# Reading a nanobody's interface with Ync

The target is Ync, a protein from Pseudomonadota, and the sequence used may be a single domain of it.

Target sequence: MAFADVYKKQVALLLRVLPFVTDEECFALKGGTAINLFVRDMPRLSVDIDLTYVPVAPRAESLADIDAAMKRIVGKIEEKIPGAQVHETQKEGAIVKLVVRSQNVQIKIEVTPVLRGCVGVLAAC

The binder is a 125-residue nanobody, and its starting sequence is: QVQLVESGGGLVQAGGSLRLSCAASGRLLQFFIFGWFRQAPGKEREFVAAITWSGGSTYYADSVKGRFTISRDNAKNTVYLQMNSLKPEDTAVYYCAAILDLGGGITVPELYFYWGQGTQVTVSS

The two are predicted to dock like this:
């Protein structure tokens, strides 16, 4: 399969999945608007969508909101993208990563919780 | 889906100017780079210029640098190509196109996912 054909399949999958992600108002893209395309282990392409949780809330509440939002995203993918395979990774009982695969392309969606209980989170928690 | 509609083409004498417009509509426009390509009779489609949605980055083919300026108006979802010092060699159908901002491929027409129908520019001697 020529690179352009695999690239177009990657873009098509991304365009179907992105609205489900952007509909979740509690998430924002890390570092602005960039979405990263990677050539992974051959023969496939991958796109990484790196998200942060935006609301200022206690950790337990944040994880519950993240889990609920990720479950809504999975539900929409399973309903509206037939044949897509979704693999979930949990941390502390909340879904924090999804890998969506269709044919030779994939999308990784990962949420990093922002820890609001620590002043100076860049230095110590 | 993204829809692109070009306007502003026409007949102009060498040394003259034209301004092309590309009206964009649809969801997720912030994730795209918007480009102009042109195709003269019997030639392949060639890259002219591109701009990120944020307007922070612009790109030009060497043949048009210093004569053409790409810009955009966020309020109107419109990309412009200001063409100055026009030459007969600039005669072509000009196409607006959109590519996802995935870190490359901006000069490769096969990677652009959305295309307008084109507007004719004719530069007479």
């Amino acid at each position: 399969m020529a690179f352009a054909d695999v690239y177009k399949k990657q873009v098509a999958l991304l365009l179907r999945v992105l609205p489900f992600v952007t509909d979740e108002e509690c998430f924002a893209l890390k570092g602005g608007t960039a979405i990263n395309l990677f050539v992974r282990d051959m023969p496939r392409l991958s796109v990484d969508i790196d998200l942060t949780y935006v609301p200022v809330a206690p950790r337990a509440e944040s994880l519950a909101d993240i889990d609920a939002a990720m479950k809504r995203i999975v539900g929409k993918i399973e309903e509206k993208i037939p044949g897509a395979q979704v693999h979930e990774t949990q941390k502390e009982g909340a879904i924090v990563k999804l890998v969506v695969r269709s044919q030779n392309v994939q999308i990784k969606i990962e949420v990093t919780p922002v820890l609001r209980g620590c002043v100076g989170v860049l230095a110590a928690c | 889906q993204v829809q692109l509609v070009e306007s502003g083409g026409g007949l102009v004498q060498a040394g003259g100017s034209l301004r092309l417009s590309c009206a964009a509509s649809g969801r997720l426009l912030q994730f795209f780079i918007f480009g102009w390509f042109r195709q003269a009779p019997g030639k392949e489609r060639e890259f002219v210029a591109a701009i990120t949605w944020s307007g922070g980055s612009t790109y030009y083919a060497d043949s048009v640098k210093g004569r053409f300026t790409i810009s955009r108006d966020n309020a109107k979802n419109t990309v412009y190509l200001q063409m100055n010092s026009l030459k007969p060699e600039d005669t072509a159908v000009y196409y607006c196109a959109a590519i996802l901002d995935l870190g490359g491929g901006i000069t490769v027409p096969e990677l652009y996912f959305y295309w307008g129908q084109g507007t004719q520019v004719t530069v007479s001697s």

Residues are numbered sequentially along each chain, not by an antibody scheme. All structures and binding changes here are computed, and none has been measured.

The starting design lays two loops against a largely hydrophobic surface. In CDR1, Leu28, Phe31 and Phe32 cover the area around the target's Leu15, Leu18 and Pro19, while Arg27 forms a salt bridge with target Asp23. In CDR3, Leu100, Leu111, Phe113 and Tyr114 line the target's helical stretch from Ala4 to Leu15, and Leu102 reaches target Tyr7, Ile35 and Leu37. Every substitution below is in the binder.

## The helical face

Should T52V with F113L be a priority when choosing binders to make? There is no particular reason, as predicted binding is about unchanged. Position 52, in CDR2, makes no steady contact either way. Phe113 spans the target's Lys8, Val11, Ala12 and Leu15, whereas the smaller leucine reaches only Val11. The contacts do not explain why that loss is tolerated. The starting design stays.

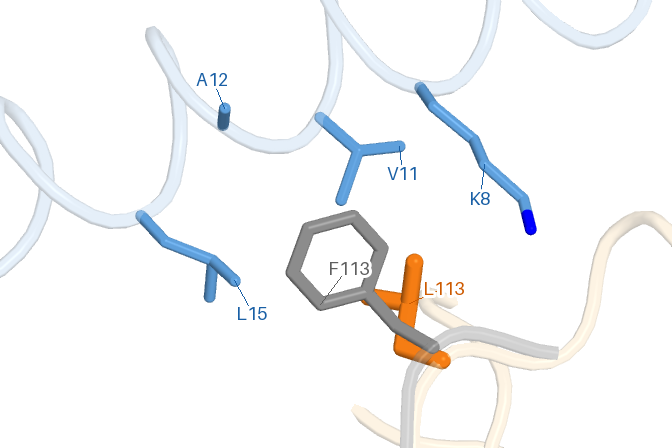
F113L beside target Lys8, Val11, Ala12 and Leu15, with the old side chain gray, the new one orange and target residues blue. Throughout, dashed lines are the polar contacts of just the one model drawn; the text goes by what most predictions agree on, which may be fewer bonds.

How should the L28I variant rank against the starting design? About level in predicted binding. Both isomers rest against the target's Leu18 and Pro19, so moving the branch point seems to matter little here, although binder Glu110 loses a backbone hydrogen bond to target Lys8. The substitution is not kept.

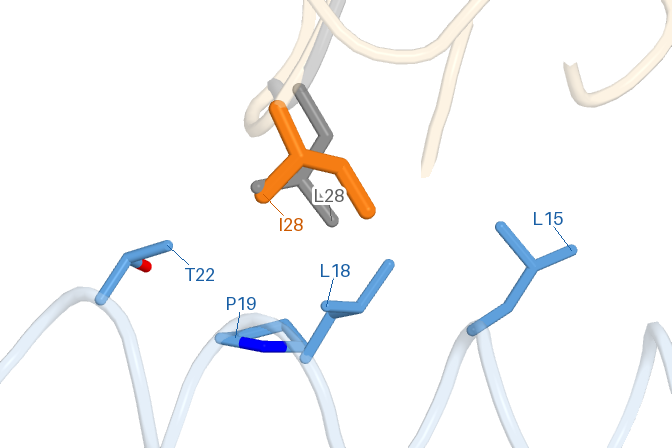
L28I with target Leu15, Leu18, Pro19 and Thr22.

If you tried L111A with F113W, what would you anticipate? A decline in predicted binding. The model cannot place this variant reliably, so its contacts are unknown. Alanine may give up Leu111's cover of target Ala4 and Tyr7, or tryptophan may be too bulky for Phe113's place on the helix. Neither is kept.

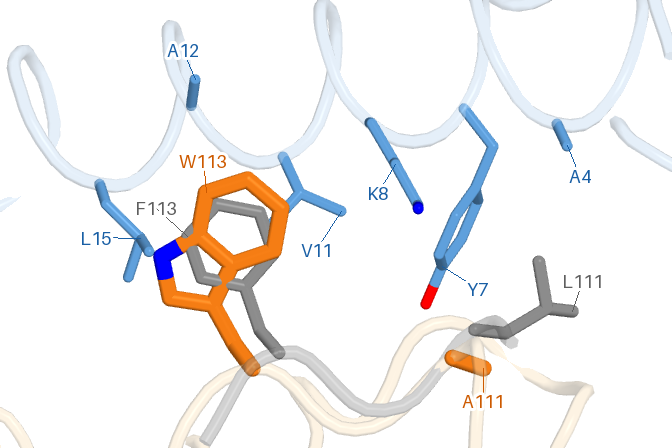
L111A and F113W with target Ala4, Tyr7, Lys8, Val11, Ala12 and Leu15.

Assume L111F is introduced. Is binding predicted to drop? No, it stays about level. The ring keeps leucine's contacts with target Ala4 and Tyr7 and adds Phe3, while binder Glu110 loses its hydrogen bond. There appears to be room for an aromatic side chain but no net reward, so the starting design remains.

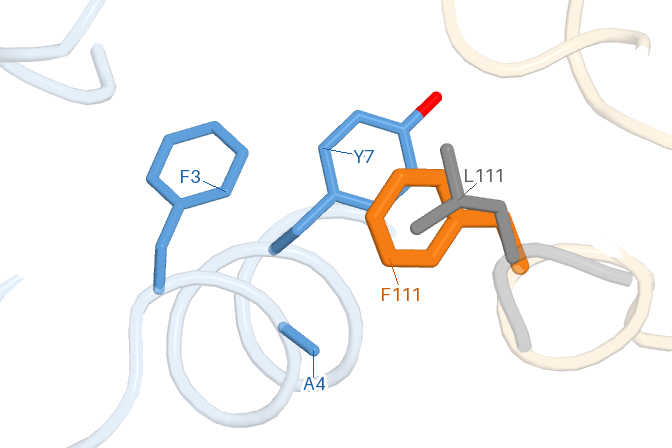
L111F with target Phe3, Ala4 and Tyr7.

## CDR3 and the target's loop

True or false: D101N with L102S would impair recognition of the target? False; recognition is predicted to improve. Asp101 only grazes the target's Ile35, but Asn101 packs against Ala34 and makes a backbone-to-backbone hydrogen bond with Ile35. Ser102 gives up leucine's contacts with target Tyr7 and Ile35 and forms a similar bond with Leu37. Binder Gln30 also engages target Thr33, and binder Leu100 shifts from Val11 and Leu15 toward Leu37.

Shedding charge and bulk may let the two backbones draw together, though the credit belongs to the pair. Both substitutions are carried forward in the best design so far.

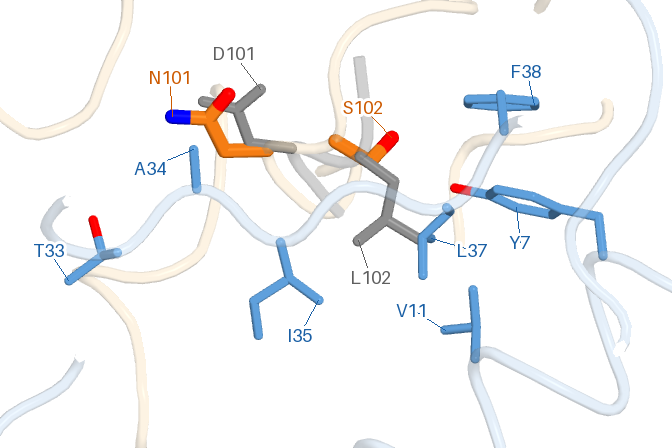
D101N and L102S with target Tyr7, Val11 and the stretch from Thr33 to Phe38.

Does I99R with G104F deserve priority? No, predicted binding falls. Arg99, like isoleucine, hardly reaches the target's Tyr7. Phe104 settles against target Leu37, but binder Leu100 and Ser102 lose their packing there, and Arg27 loses its salt bridge. The new ring may displace existing contacts more than it adds to them. The pair is dropped.

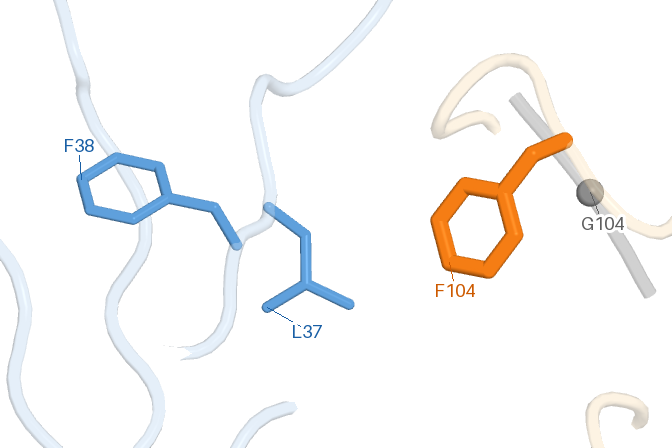
G104F with target Leu37 and Phe38.

Where should N101L with Y114W rank against the best design so far? Far below it in predicted binding. No trustworthy pose emerges, so the cause is uncertain. The pair removes the polar side chain beside target Ala34 and Ile35 and enlarges the ring that lies on target Leu15. Neither is kept.

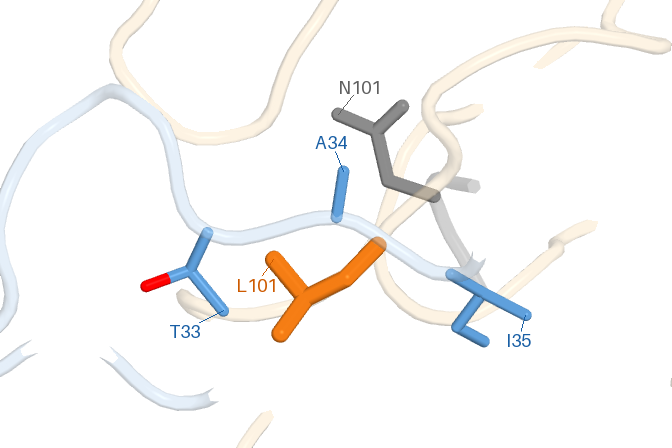
N101L with target Thr33, Ala34 and Ile35.

## CDR1 and CDR3 across the hydrophobic surface

What would you anticipate from L28I now that Asn101 and Ser102 are present? An improvement in predicted binding. Ile28 keeps the target's Leu18 and Pro19 and also reaches Leu15, while binder Ser102 gains contact with target Phe38. The same substitution is neutral in the starting design, which suggests that its value depends on how CDR3 sits. Ile28 joins the best design so far.

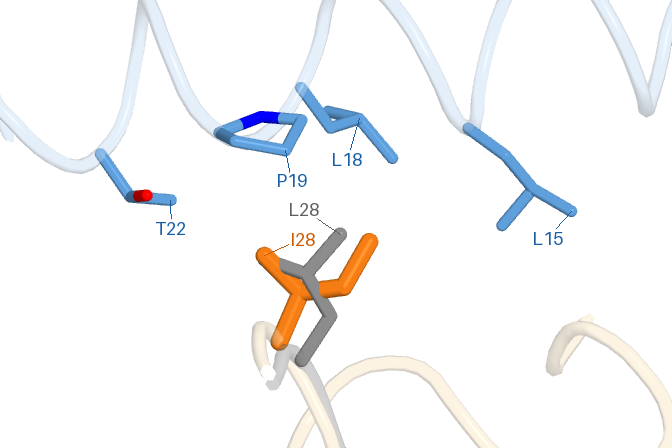
L28I with target Leu15, Leu18, Pro19 and Thr22.

Suppose S102P and L111F are introduced. Is binding predicted to drop? Yes, sharply. Phe111 adds the target's Phe3 and Phe38 and retains the backbone hydrogen bond that Leu111 now makes to Tyr7. Pro102, however, loses target Leu37, as does binder Leu100, and Asn101's backbone bond to Ile35 breaks. Proline, which is rigid and lacks a backbone NH, is the likelier cause, since L111F alone is tolerated in the starting design. Both are set aside.

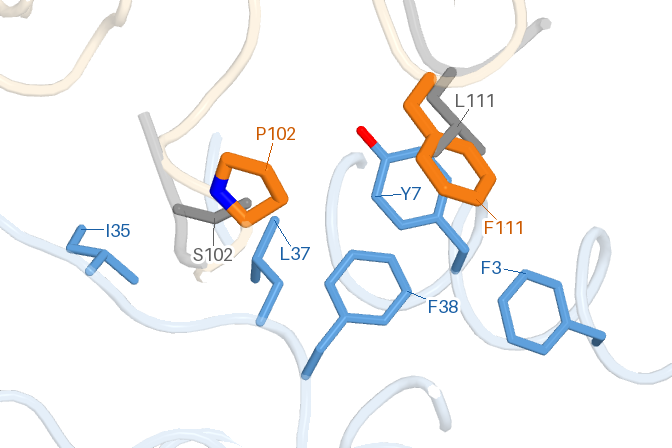
S102P and L111F with target Phe3, Tyr7, Ile35, Leu37 and Phe38.

True or false: S102L with F113L would impair recognition? True, and the predicted loss is large. Leu102 leaves the target's Leu37 and Phe38 for Tyr7, Leu14 and Ile35, and Leu113 keeps Val11 but loses Ala12 and Leu15. Binder Gln30 lets go of target Thr33, and Ile28 of Leu15. Bulk at 102 may lever the binder off the target's loop, though the lost ring could contribute. Neither is kept.

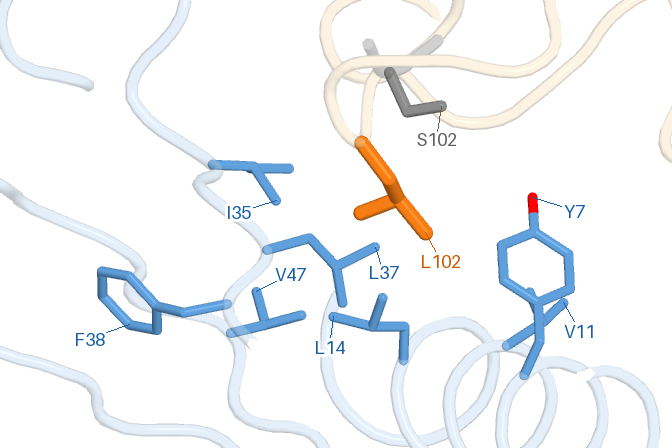
S102L with target Tyr7, Val11, Leu14, Ile35, Leu37, Phe38 and Val47.

Should R27K with F31D be prioritized? No, predicted binding falls steeply. The model finds no dependable arrangement for the complex. Phe31 normally sits among the target's Leu18, Thr22, Leu29, Thr33 and Ile35, where burying a charged aspartate would probably be costly. Lysine preserves the positive charge that pairs with target Asp23, but its own effect is unknown. The pair is dropped.

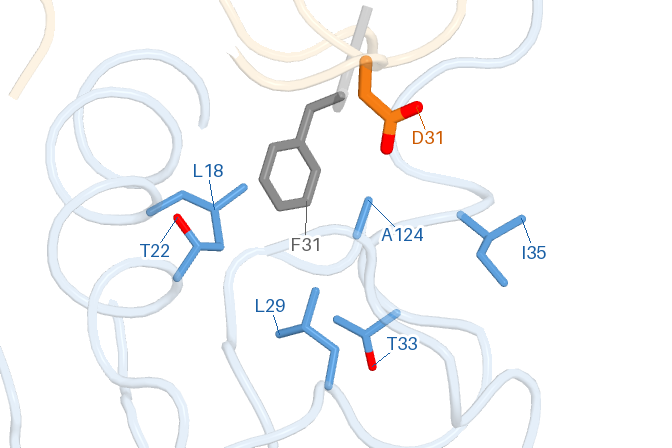
F31D with target Leu18, Thr22, Leu29, Thr33, Ile35 and Ala124.

How should L111I with F113L rank against the best design so far? Far below it, by prediction. Ile111 touches the target's Ala4 and Tyr7 but lacks the backbone hydrogen bond to Tyr7. Leu113 again holds only Val11, and binder Arg27 slips off target Pro19. Together the changes may loosen the grip on the helix, but F113L is tolerated in the first trial and cannot simply take the blame. Neither is kept.

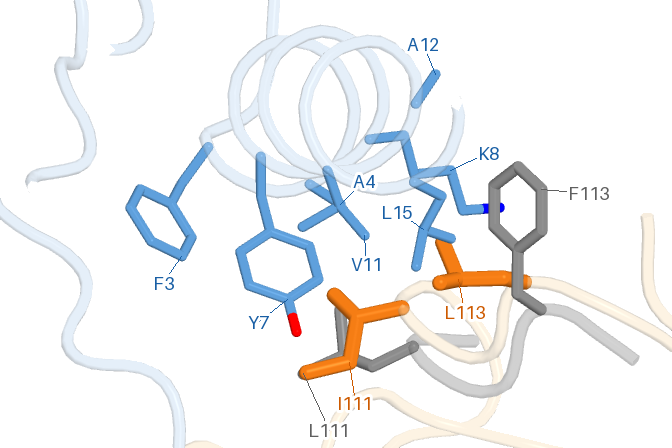
L111I and F113L with target Phe3, Ala4, Tyr7, Lys8, Val11, Ala12 and Leu15.

If you restored two starting residues with I28L and N101D, what would you expect? A large decline in predicted binding. Leu28 touches the same target residues as isoleucine, but Asp101 loses target Ala34 and the backbone bond to Ile35. Hydrogen bonds from binder Gln30 and Leu111 also disappear. The contacts point toward position 101, and suggest that Ser102 is not enough to hold the backbones together. Ile28 and Asn101 stay.

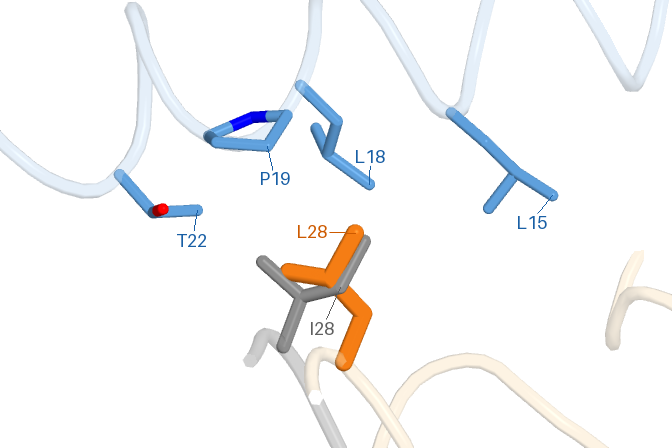
I28L with target Leu15, Leu18, Pro19 and Thr22.

## CDR2 and the surroundings of the target's loop

Assume T52S is introduced. Is binding predicted to drop? Yes, it drops. Neither threonine nor serine touches the target steadily, yet CDR3 shifts: Leu100 trades target Leu37 for Ile35, Ser102 loses Phe38, and Leu111 loses its bond to Tyr7, while Glu110 regains its bond to Lys8. Threonine's methyl group, which valine also offers, may help support the binder's loops. Thr52 stays.

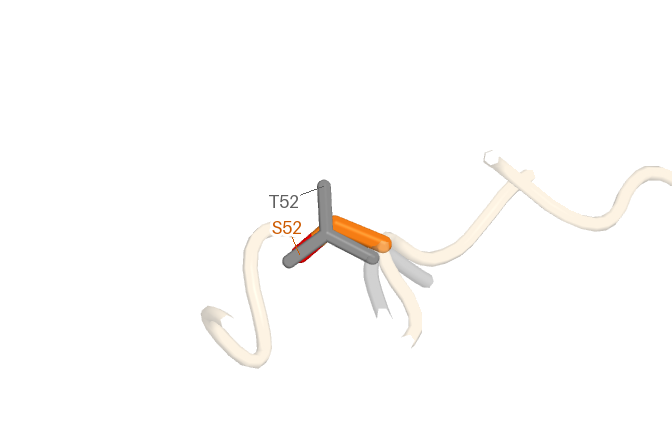
T52S, with no target residue close enough to be drawn.

True or false: N101H with S102T would impair recognition? True; it is predicted to suffer greatly. His101 keeps the contact with target Ala34 and the backbone bond to Ile35. Thr102 exchanges target Phe38 for Ile35, and binder Leu100 moves from Leu37 to Ile35. These modest shifts do not explain so large a loss, though both side chains are bigger and may fit less well. Neither is kept.

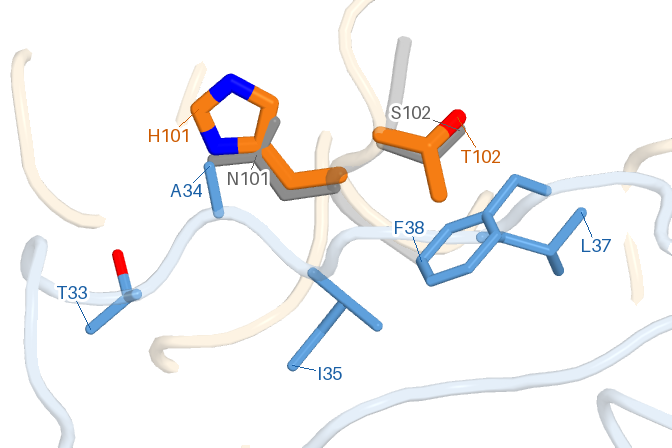
N101H and S102T with target Thr33, Ala34, Ile35, Leu37 and Phe38.

Is F31M with N101L worth prioritizing? No, predicted binding is much weaker. Met31 covers most of phenylalanine's site but misses the target's Thr22, and binder Ile28 loses target Leu15. Leu101 keeps the backbone bond to Ile35 and even adds Thr33. A flexible chain may fill the site at 31 less well than a ring, or position 101 may need its amide. The pair is dropped.

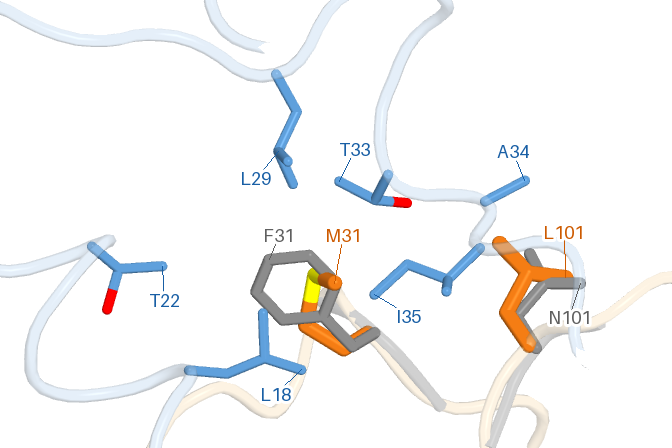
F31M and N101L with target Leu18, Thr22, Leu29, Thr33, Ala34 and Ile35.

Where should S54T with N101S rank against the best design so far? Far below it in predicted binding. Position 54 has no steady contact before or after. Ser101 loses asparagine's hold on target Ala34 and Ile35, and binder Arg27's new hydrogen bond to the backbone of target Pro19 does not compensate. Serine may be too short, although S54T is not tested alone. Neither is kept.

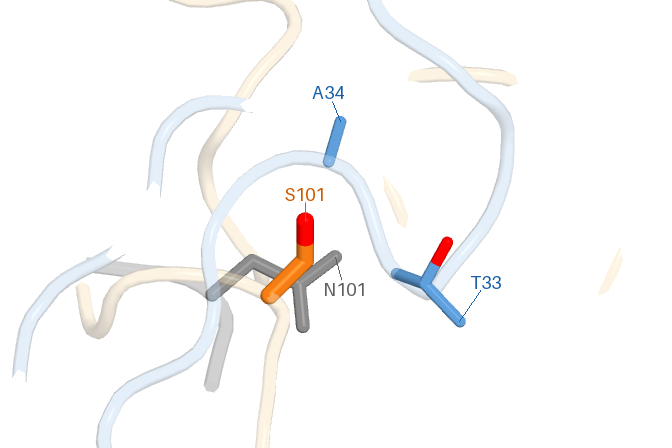
N101S with target Thr33 and Ala34.

If you tried G55S with V108S, what would you anticipate? An improvement in predicted binding. Neither position contacts the target steadily, before or after, but binder Ser54 gains a hydrogen bond to target Thr33. Replacing the neighboring glycine may steady CDR2, while serine at 108 makes CDR3 more polar. Their shares cannot be separated, and both are carried forward.

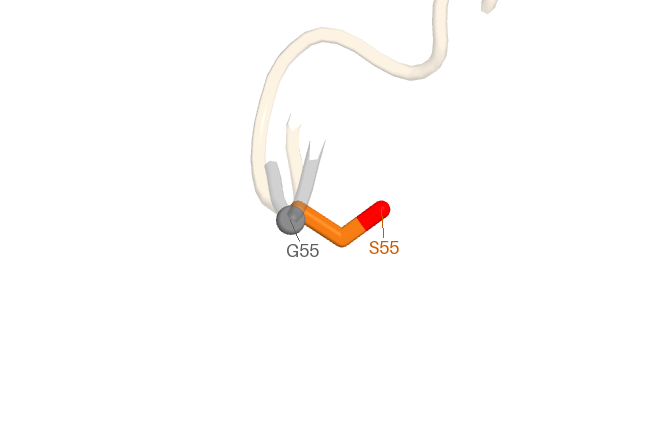
G55S, with no target residue near enough to be drawn.

## The whole interface

The best design overall carries L28I, G55S, D101N, L102S and V108S. Its modelled interface is confident, and it is predicted to bind far better than the start.

Final sequence: QVQLVESGGGLVQAGGSLRLSCAASGRILQFFIFGWFRQAPGKEREFVAAITWSSGSTYYADSVKGRFTISRDNAKNTVYLQMNSLKPEDTAVYYCAAILNSGGGITSPELYFYWGQGTQVTVSS

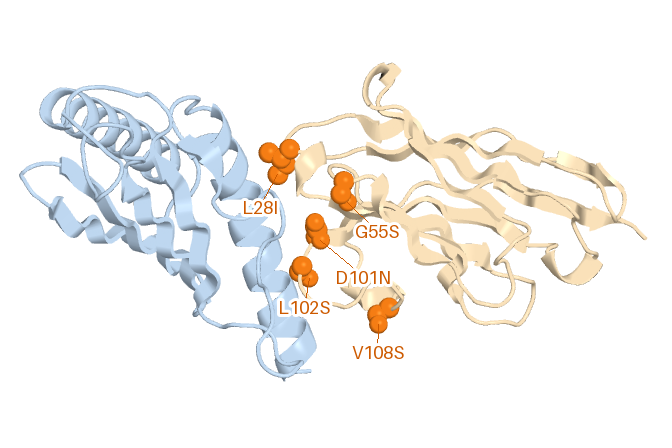
The final complex, with the target pale blue, the binder pale orange and side chains that differ from the start as orange spheres.

Along the target's helices, the predictions favor hydrophobic cover from binder Ile28, Phe31, Phe32, Leu100, Leu111, Phe113 and Tyr114, with Arg27's positive charge beside target Asp23. Phe31 bridges to the target's loop, and both variants that replace it fare much worse.

At that loop, from target Thr33 to Phe38, the predictions favor a close, polar fit: a neutral amide at binder position 101, a small serine at 102, and hydrogen bonds to Thr33 from Gln30's backbone and from Ser54. Every variant that replaces Asn101 or Ser102 ranks far lower, although each carries a second substitution.

The predictions argue against charge at binder position 31 or 101, bulk or proline at 102, and trimming Thr52 to serine. Extra aromatic contact at 104 or 111 brings no predicted gain in the variants tried, whereas residues that do not touch the target can matter, probably by shaping the loops that do.